Antibody substitutions against a Clostridia DUF4258 domain-containing protein

A phenylalanine ends the chain of the target, a DUF4258 domain-containing protein from Clostridia, and both chains of the starting antibody Fv pack against it. Every structure and binding verdict here comes from calculation, not experiment.

Target: MNQHGEYISLKVRFTFHAKKQMIERGIPEELVREAITNPGQVISQKTDISIFQILYRKDEKDYLLCVVARLQGELWLILTVYKTSKIKKYWGDHF

Starting design: VH: EVQLVESGGGLVQPGGSLRLSCAASEFTLSKAAMSWVRQAPGKGLEWVSVISDDIIIFYADSVKGRFTISRDNSKNTLYLQMNSLRAEDTGVYYCARIEKRNFAYWGQGTLVTVSS VL: DIQMTQSPSSLSASVGDRVTITCQASQDIFIYLNWYQQKPGKAPKLLIFDADKLHTGVPSRFSASGSGTDFTFTISSLQPEDIATYYCHQNRTALKTFGQGTRLEIK

Structure prediction before any mutation:
């Protein structure tokens, strides 16, 4: 019975699309994994799809990393990864 | 006005179980992130667990595997199931609503005493 | 986990004194730090959020500042009703952490 709603897996897999975006946008895999394990904010989009977000600094500029993931059994499947410097637009109204 | 009322505290022996409830009024609990925060007698605040407005849950390492946060949307109520209780779990347990990333609303707490 | 260290652990001051409490984070938390007041036997009460913004209804003698890892909380002129324990709290991450608290007493 899955009545506890517990986050039980740190297992992460990437789609080909997500890996391509990570390479094109210079987003290291370790940062995506950090967003899943220690997010700053999580936004539920659908029952099984969430956006995990963390703030990070690179080259003296602040960014919001956004990781769109689907929960599949005991793992998170990374669907899309992007970043934005427009932090105020997306940050502060959620968990 | 928003109100949070905790209940279910009491005296329990080590190794025992207890379920805390937090009844919410004047807001829909399922649309808010909620948290449990505890305080041992004479000690500071210790965060215990958080549940998102959906299925995302985090626990403090000290309670992981023993405590389970949940909610019943039909009763507008948050729960904390506490198993394998230890003396160090003794304290006042507060229910809190997270709003704009801060604990703006707190219940008055319910006391849990774990003692032989 | 992000560790939060408050200083001092306790302090005594006279009515009218300026009181300063500090909080240090083990990692950069940007501006995402809150201050809470807890009077004996009561639930905590939010005073300041996002490092320096006063919560509604909080007297102007309370203020705070900081960013990154070093944060400061100030009571400009201590009043008898300010006897309490004060906590900082980081909310950059879902794994919330509080400082250990600062107990403030009146001489």
């Amino acid at each position: 019975m899955n009545q506890h709603g517990e986050y039980i897996s740190l297992k992460v897999r990437f789609t080909f699309h997500a890996k391509k975006q990570m390479i094109e946008r210079g987003i290291p895999e370790e940062l995506v994994r950090e967003a899943i394990t220690n997010p700053g904010q999580v936004i539920s989009q659908k029952t099984d799809i969430s956006i995990f977000q963390i703030l990070y600094r690179k080259d003296e500029k602040d960014y919001l990393l956004c990781v769109v993931a689907r929960l599949q059994g005991e793992l998170w499947l990374i669907l899309t990864v992007y970043k934005t410097s427009k932090i105020k637009k997306y940050w502060g109204d959620h968990f | 006005e928003v109100q949070l009322v905790e209940s279910g505290g009491g005296l329990v022996q080590p190794g025992g179980s207890l379920r805390l409830s937090c009844a919410a009024s004047e807001f829909t609990l399922s649309k808010a992130a909620m948290s449990w925060v505890r305080q041992a007698p004479g000690k500071g605040l210790e965060w215990v667990s958080v549940i998102s407005d959906d299925i995302i849950i985090f626990y403090a390492d000290s309670v992981k595997g023993r405590f389970t946060i949940s909610r019943d949307n039909s009763k507008n109520t948050l729960y904390l199931q506490m198993n394998s209780l230890r003396a160090e779990d003794t304290g006042v347990y507060y229910c809190a609503r997270i709003e704009k990333r801060n604990f703006a609303y707190w219940g008055q707490g319910t006391l849990v005493t774990v003692s032989s | 986990d992000i560790q939060m260290t408050q200083s001092p652990s306790s302090l005594s001051a006279s009515v009218g004194d300026r009181v300063t409490i500090t909080c240090q984070a083990s990692q950069d938390i940007f501006i995402y730090l809150n201050w809470y007041q807890q009077k004996p036997g009561k639930a905590p009460k939010l005073l300041i959020f996002d490092a320096d913004k006063l919560h509604t209804g909080v007297p102007s003698r309370f203020s705070a500042s900081g960013s990154g890892t070093d944060f400061t909380f100030t009571i400009s002129s201590l009043q008898p009703e300010d006897i309490a324990t004060y906590y900082c709290h980081q909310n950059r991450t879902a794994l919330k952490t509080f400082g250990q608290g600062t107990r403030l007493e009146i001489k």

Numbering is sequential along each chain. Each step modifies the current lead, initially the starting design.

1. What follows from heavy-chain K100->R (CDR-H3) with light-chain F30->M (CDR-L1)? Prediction: a large loss. The lysine only grazed target G92 and D93, while the phenylalanine covered target L55, Y56, R57 and D62. The variant cannot be placed reliably, leaving the cause unclear.

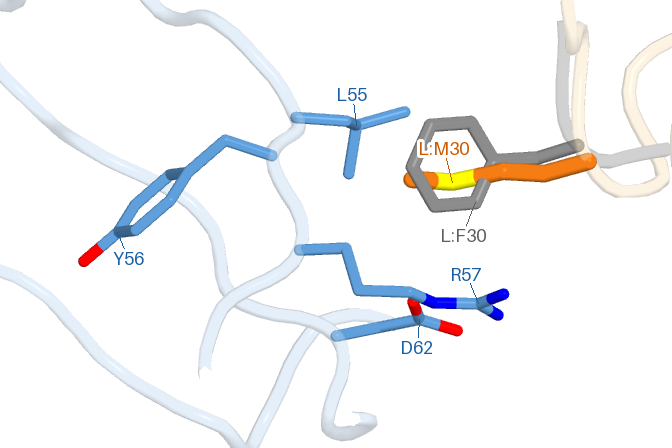
Light-chain F30->M beside target L55, Y56, R57 and D62, with the old side chain gray, the new orange and the target blue. Only one of the repeated predictions is pictured each time, with dashes for its possible hydrogen bonds; the text counts only contacts that most of the models share.

2. How do light-chain F30->P and A94->F (CDR-L3) fare? Prediction: they are strongly disfavored, with no dependable binding geometry. The alanine made a backbone hydrogen bond with target P39 and touched target F95. A ring may crowd that spot, or proline may distort CDR-L1.

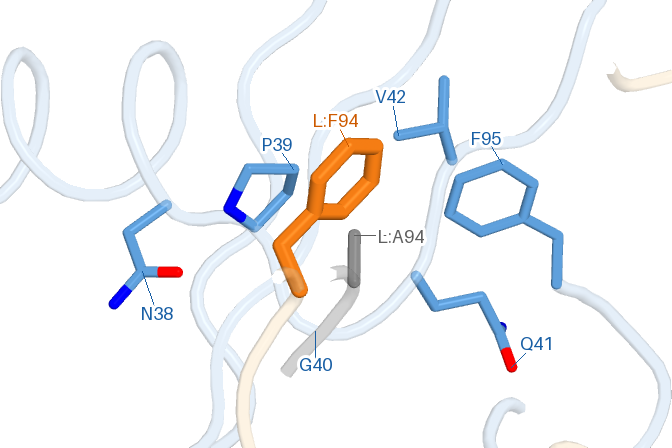
Light-chain A94->F, overlaid on the earlier pose, near target P39 and F95.

3. What about light-chain F30->L with R92->H and L95->G in CDR-L3? Prediction: the modelled interface deteriorates sharply. The arginine bonded to the target L55 backbone, and the CDR-L3 leucine brushed target N38. With placement uncertain, no single substitution can be blamed.

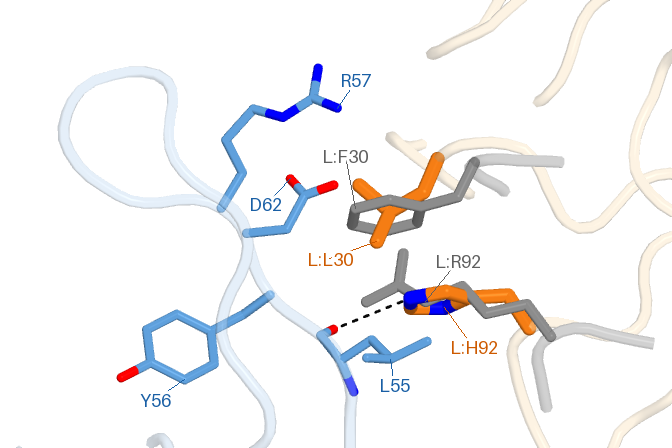
Light-chain F30->L and R92->H near target L55 and Y56.

4. What do heavy-chain I55->G and I57->T (CDR-H2) do alongside K100->W? Prediction: a large gain, making this the current lead. Glycine gives up faint contact with target T47 and L71, position 57 still has no lasting partner, and tryptophan only brushes target W91 and D93. Elsewhere, light-chain R92 gains a salt bridge to target E34, and light-chain A94 and K96 bond to the backbones of target G40 and F95, respectively. The Fv may simply seat better; the substitutions' own contacts explain little.

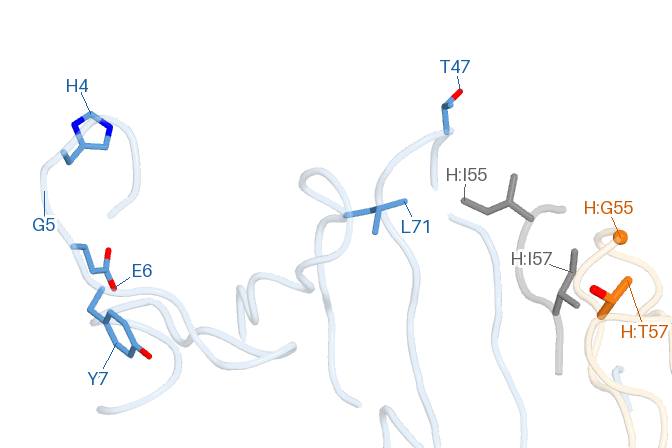
Heavy-chain I57->T and I55->G with target E6, Y7, T47 and L71.

5. How does the calculation treat heavy-chain V50->I (CDR-H2), heavy-chain R101->T (CDR-H3) and light-chain F30->Y? Prediction: it disfavors them heavily and finds no trustworthy arrangement. The valine touched target F95. The arginine bonded to target Q41 and the G40 backbone while lying against W91 and F95, a reach threonine probably cannot match.

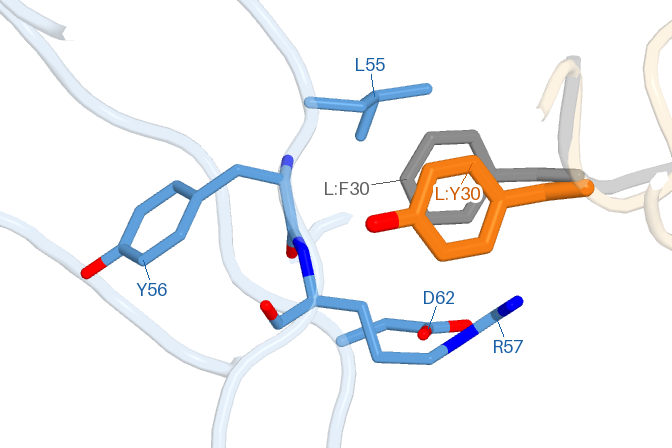
Light-chain F30->Y, overlaid on the earlier pose, near target L55 and R57.

6. What comes of heavy-chain D53->Q (CDR-H2) and R101->L? Prediction: binding is expected to weaken greatly, and the docking is unresolved. The aspartate hydrogen-bonded to target H94. Leucine has no polar tip to replace the arginine's bonds, which may contribute.

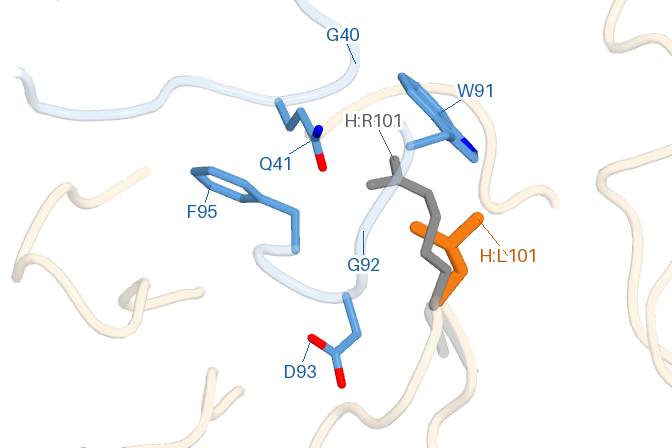
Heavy-chain R101->L, overlaid on the earlier pose, near target G40, Q41 and W91.

7. How do heavy-chain S52->Q (CDR-H2), heavy-chain R101->K and light-chain F30->A compare? Prediction: a steep loss, without a credible model of the complex. The serine sat against target F95, where glutamine may not fit. Lysine keeps the charge but not arginine's flat bonding group, and alanine removes most of a packing surface.

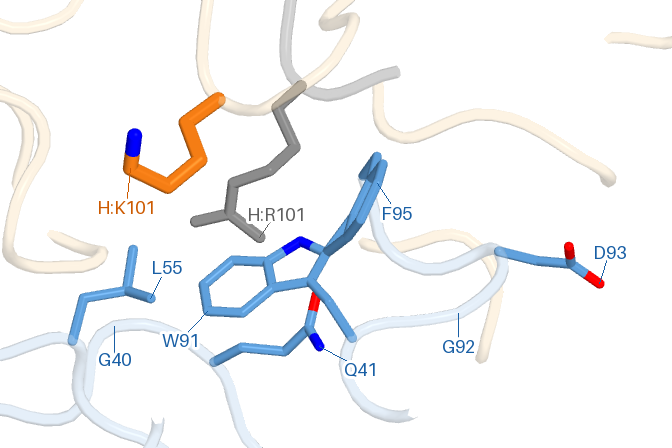
Heavy-chain R101->K near target G40, Q41 and W91.

8. What happens with heavy-chain S52->Y and D53->A plus light-chain D52->S (CDR-L2)? Prediction: the modelled interaction gets much weaker and its geometry doubtful. The light-chain aspartate had no persistent partner, so suspicion falls on the heavy-chain pair, which lay against target F95 and H94.

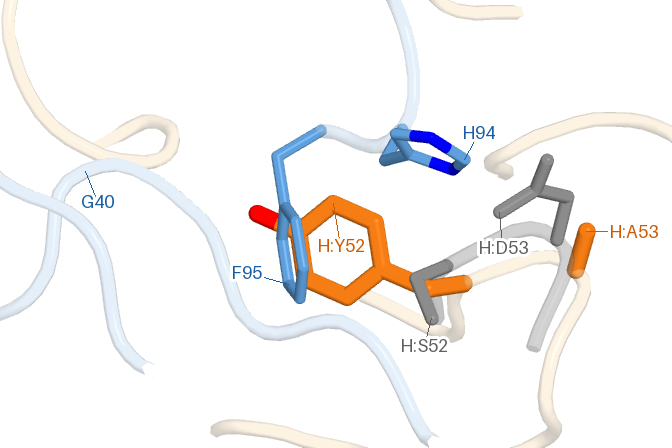
Heavy-chain S52->Y and D53->A, overlaid on the earlier pose, near target H94 and F95.

9. What is the effect of heavy-chain D53->V and light-chain K96->R (CDR-L3)? Prediction: the modelled interface improves, and both carry forward. Valine still packs against target H94, now with a backbone-to-backbone hydrogen bond, so an acid appears unnecessary there. Arginine keeps lysine's bond to the target F95 backbone. The gain comes despite heavy-chain R101 losing its bond to target Q41 and its packing against F95.

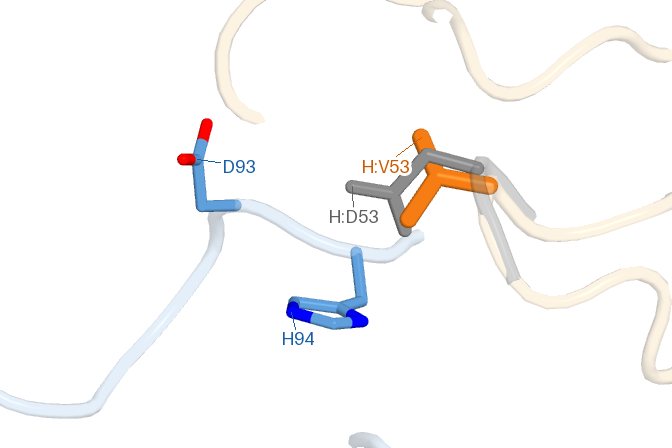
Heavy-chain D53->V beside target D93 and H94.

10. What results from heavy-chain S52->G and F58->G, both in CDR-H2? Prediction: a large loss. The serine touched target F95 and the ring covered target P39, V42 and F95; the glycines merely skim F95. Heavy-chain V53 also releases target H94, and heavy-chain I98 leaves target F95, suggesting that the pocket has lost its wall.

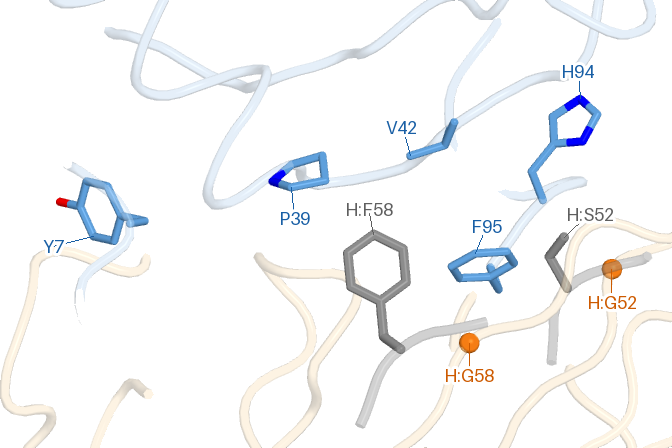
Heavy-chain F58->G and S52->G near target P39, V42 and F95.

11. How does heavy-chain S52->Y combine with light-chain T93->R (CDR-L3)? Prediction: the pair is strongly disfavored. Where threonine only touched target N38, arginine bonds to its backbone and forms a salt bridge with target E34. But tyrosine meets target V42 instead of F95, the Fv shifts, and heavy-chain A33 and V50 lose target F95 too. The ring probably lacks room.

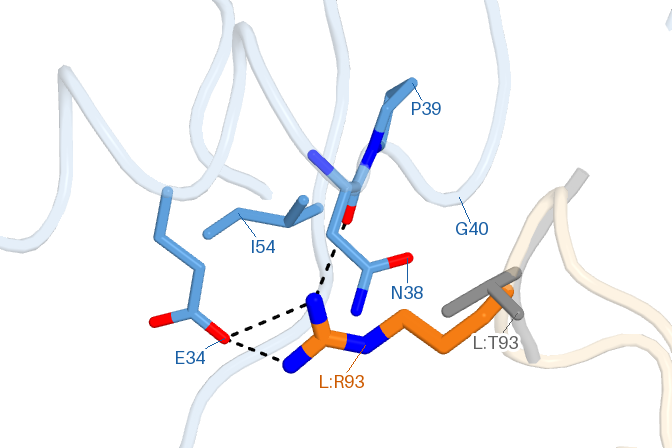
Light-chain T93->R near target E34 and N38.

12. What about heavy-chain D54->T (CDR-H2) with light-chain F30->M and T93->R? Prediction: binding is modelled to weaken. Threonine loses the aspartate's hydrogen bonds to target H94 and the S44 backbone. Methionine retains the ring's partners except target R57. The new arginine again reaches target E34, but light-chain R92 loses its bridge to that residue, and light-chain D28 its bridge to target R57.

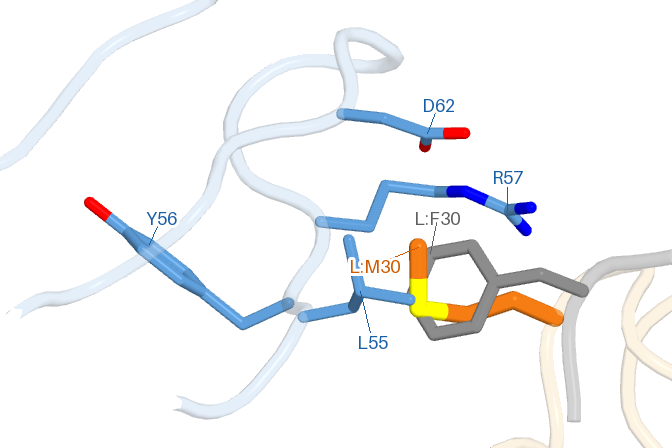
Light-chain F30->M beside target L55, Y56, R57 and D62.

13. What do light-chain F30->M, R92->M and T93->R do together? Prediction: a gain, giving a new current lead. Light-chain M30 covers the same target patch as phenylalanine. Light-chain M92 trades arginine's polar bonds for packing against target L55, while light-chain R93 takes over target E34, bonds to the N38 backbone and touches I54. Relative to step 12, keeping heavy-chain D54, avoiding adjacent arginines, or both may explain the difference.

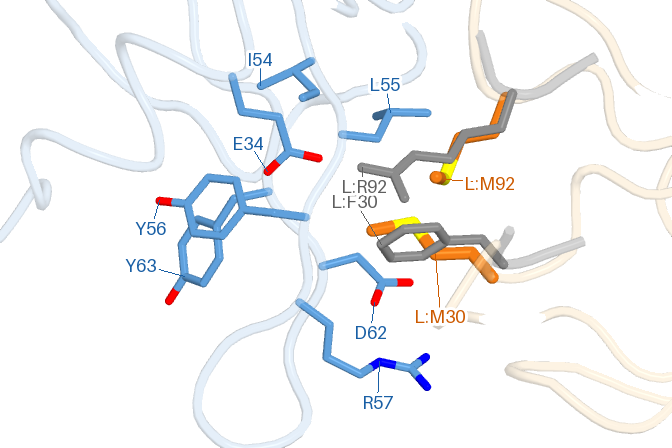
Light-chain F30->M and R92->M near target E34, L55 and R57.

14. How do heavy-chain S52->F, D54->S and W100->R fare? Prediction: the modelled interface deteriorates badly. Arginine turns packing against target D93 into a salt bridge, but serine loses the aspartate's bonds to target S44 and H94. Phenylalanine meets target Q41 and V42 rather than F95, and the Fv shifts, again suggesting crowding.

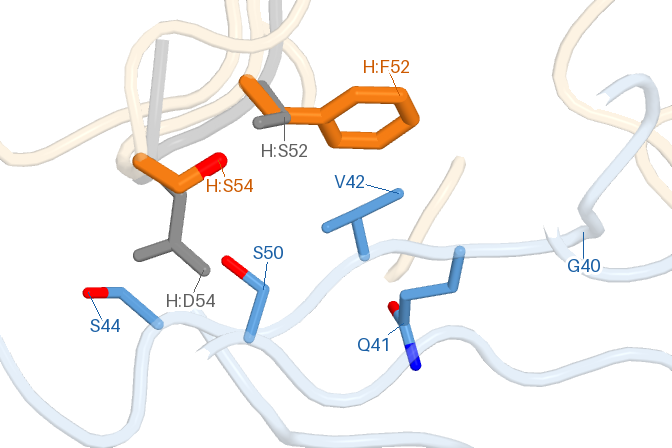
Heavy-chain D54->S and S52->F near target Q41, V42 and S44, with the old binder overlaid on the new pose.

15. What follows from light-chain Y32->I (CDR-L1) and R93->N? Prediction: a large loss, with no convincing placement. The tyrosine rested on target L55. Asparagine, short and neutral, cannot reproduce the salt bridge to target E34, though either substitution could be responsible.

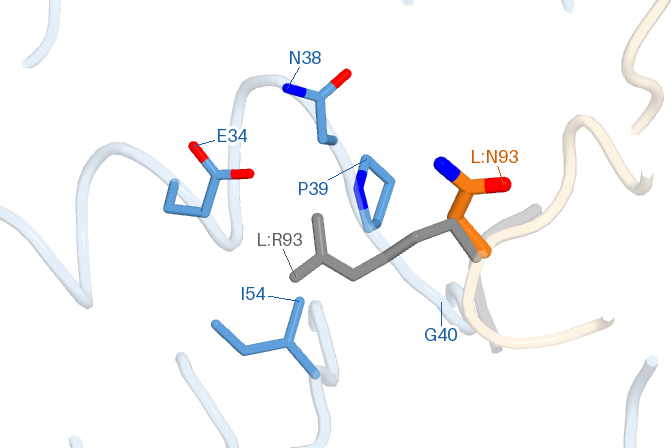
Light-chain R93->N near target E34 and N38.

16. What comes of heavy-chain F58->M and R101->Y? Prediction: the modelled interaction gets weaker. Methionine keeps target P39 and F95 but exchanges N2 and V42 for Y7. Tyrosine bonds to the backbones of target W91 and G92 instead of G40 and F95, and light-chain A94 also loses target G40. New backbone bonds from heavy-chain T57 to target G5 and Y7 apparently do not compensate.

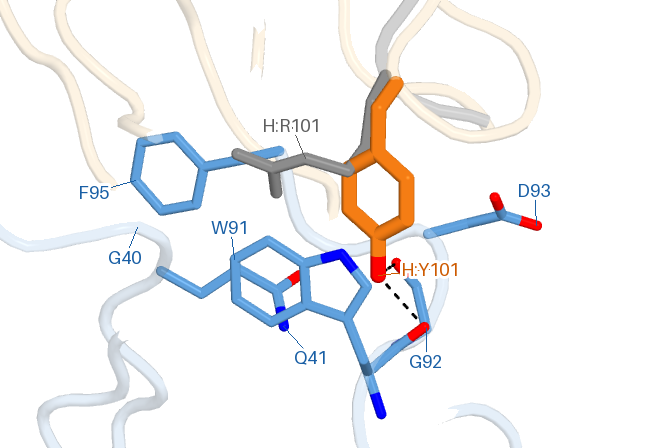
Heavy-chain R101->Y near target G40, W91, G92 and F95.

17. What happens with heavy-chain S52->F, D54->T and W100->R? Prediction: they are heavily disfavored, and the complex is poorly defined. The replaced residues engaged target F95, S44, H94 and D93. As in step 14, bulk at heavy-chain 52 and loss of the aspartate are plausible causes.

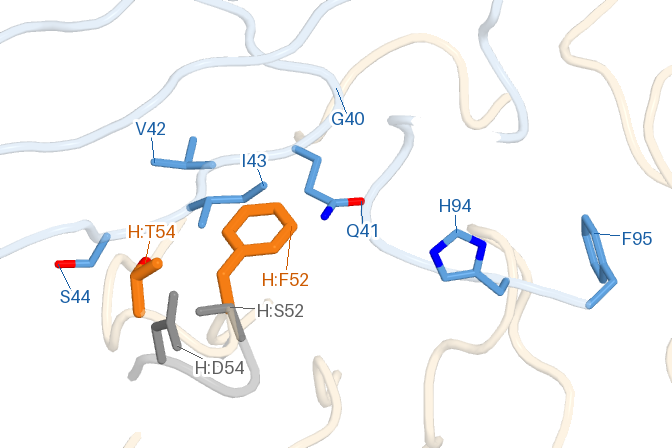
Heavy-chain D54->T and S52->F near target S44, H94 and F95.

The best design overall comes from step 13 and carries the substitutions of steps 4, 9 and 13. Its interface is confidently modelled and is a large predicted gain over the start.

Final design: VH: EVQLVESGGGLVQPGGSLRLSCAASEFTLSKAAMSWVRQAPGKGLEWVSVISVDGITFYADSVKGRFTISRDNSKNTLYLQMNSLRAEDTGVYYCARIEWRNFAYWGQGTLVTVSS VL: DIQMTQSPSSLSASVGDRVTITCQASQDIMIYLNWYQQKPGKAPKLLIFDADKLHTGVPSRFSASGSGTDFTFTISSLQPEDIATYYCHQNMRALRTFGQGTRLEIK

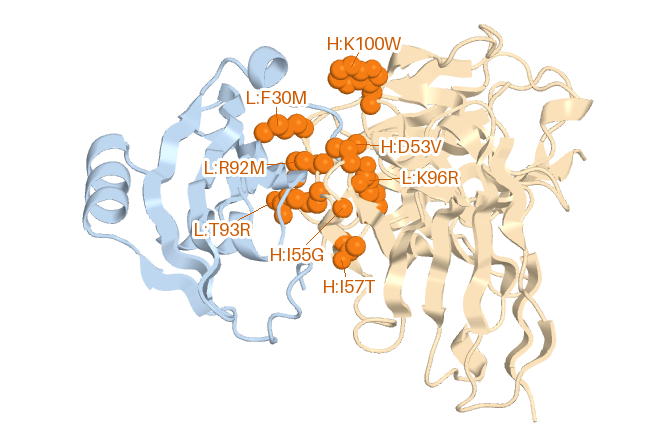
The final complex, target pale blue and binder pale orange, with side chains that differ from the start as orange spheres.

The predictions favor enclosing target F95 with heavy-chain A33, V50, a small S52, I56, an aromatic F58 and I98, plus a compact light-chain A94. Around this pocket they favor hydrogen bonds: heavy-chain V53 and D54 to target H94, heavy-chain D54 to target S44, and heavy-chain R101 and light-chain A94 and R96 to the target backbone around P39, G40 and F95. The patch around target L55 suits hydrophobic packing from light-chain M30, Y32 and M92, flanked by salt bridges from light-chain R93 to target E34 and light-chain D28 to target R57.

The calculations disfavor designs that enlarge heavy-chain S52, strip the pocket to glycines, or replace heavy-chain D54 or R101. Since substitutions always came in groups, these preferences for individual positions remain inferences.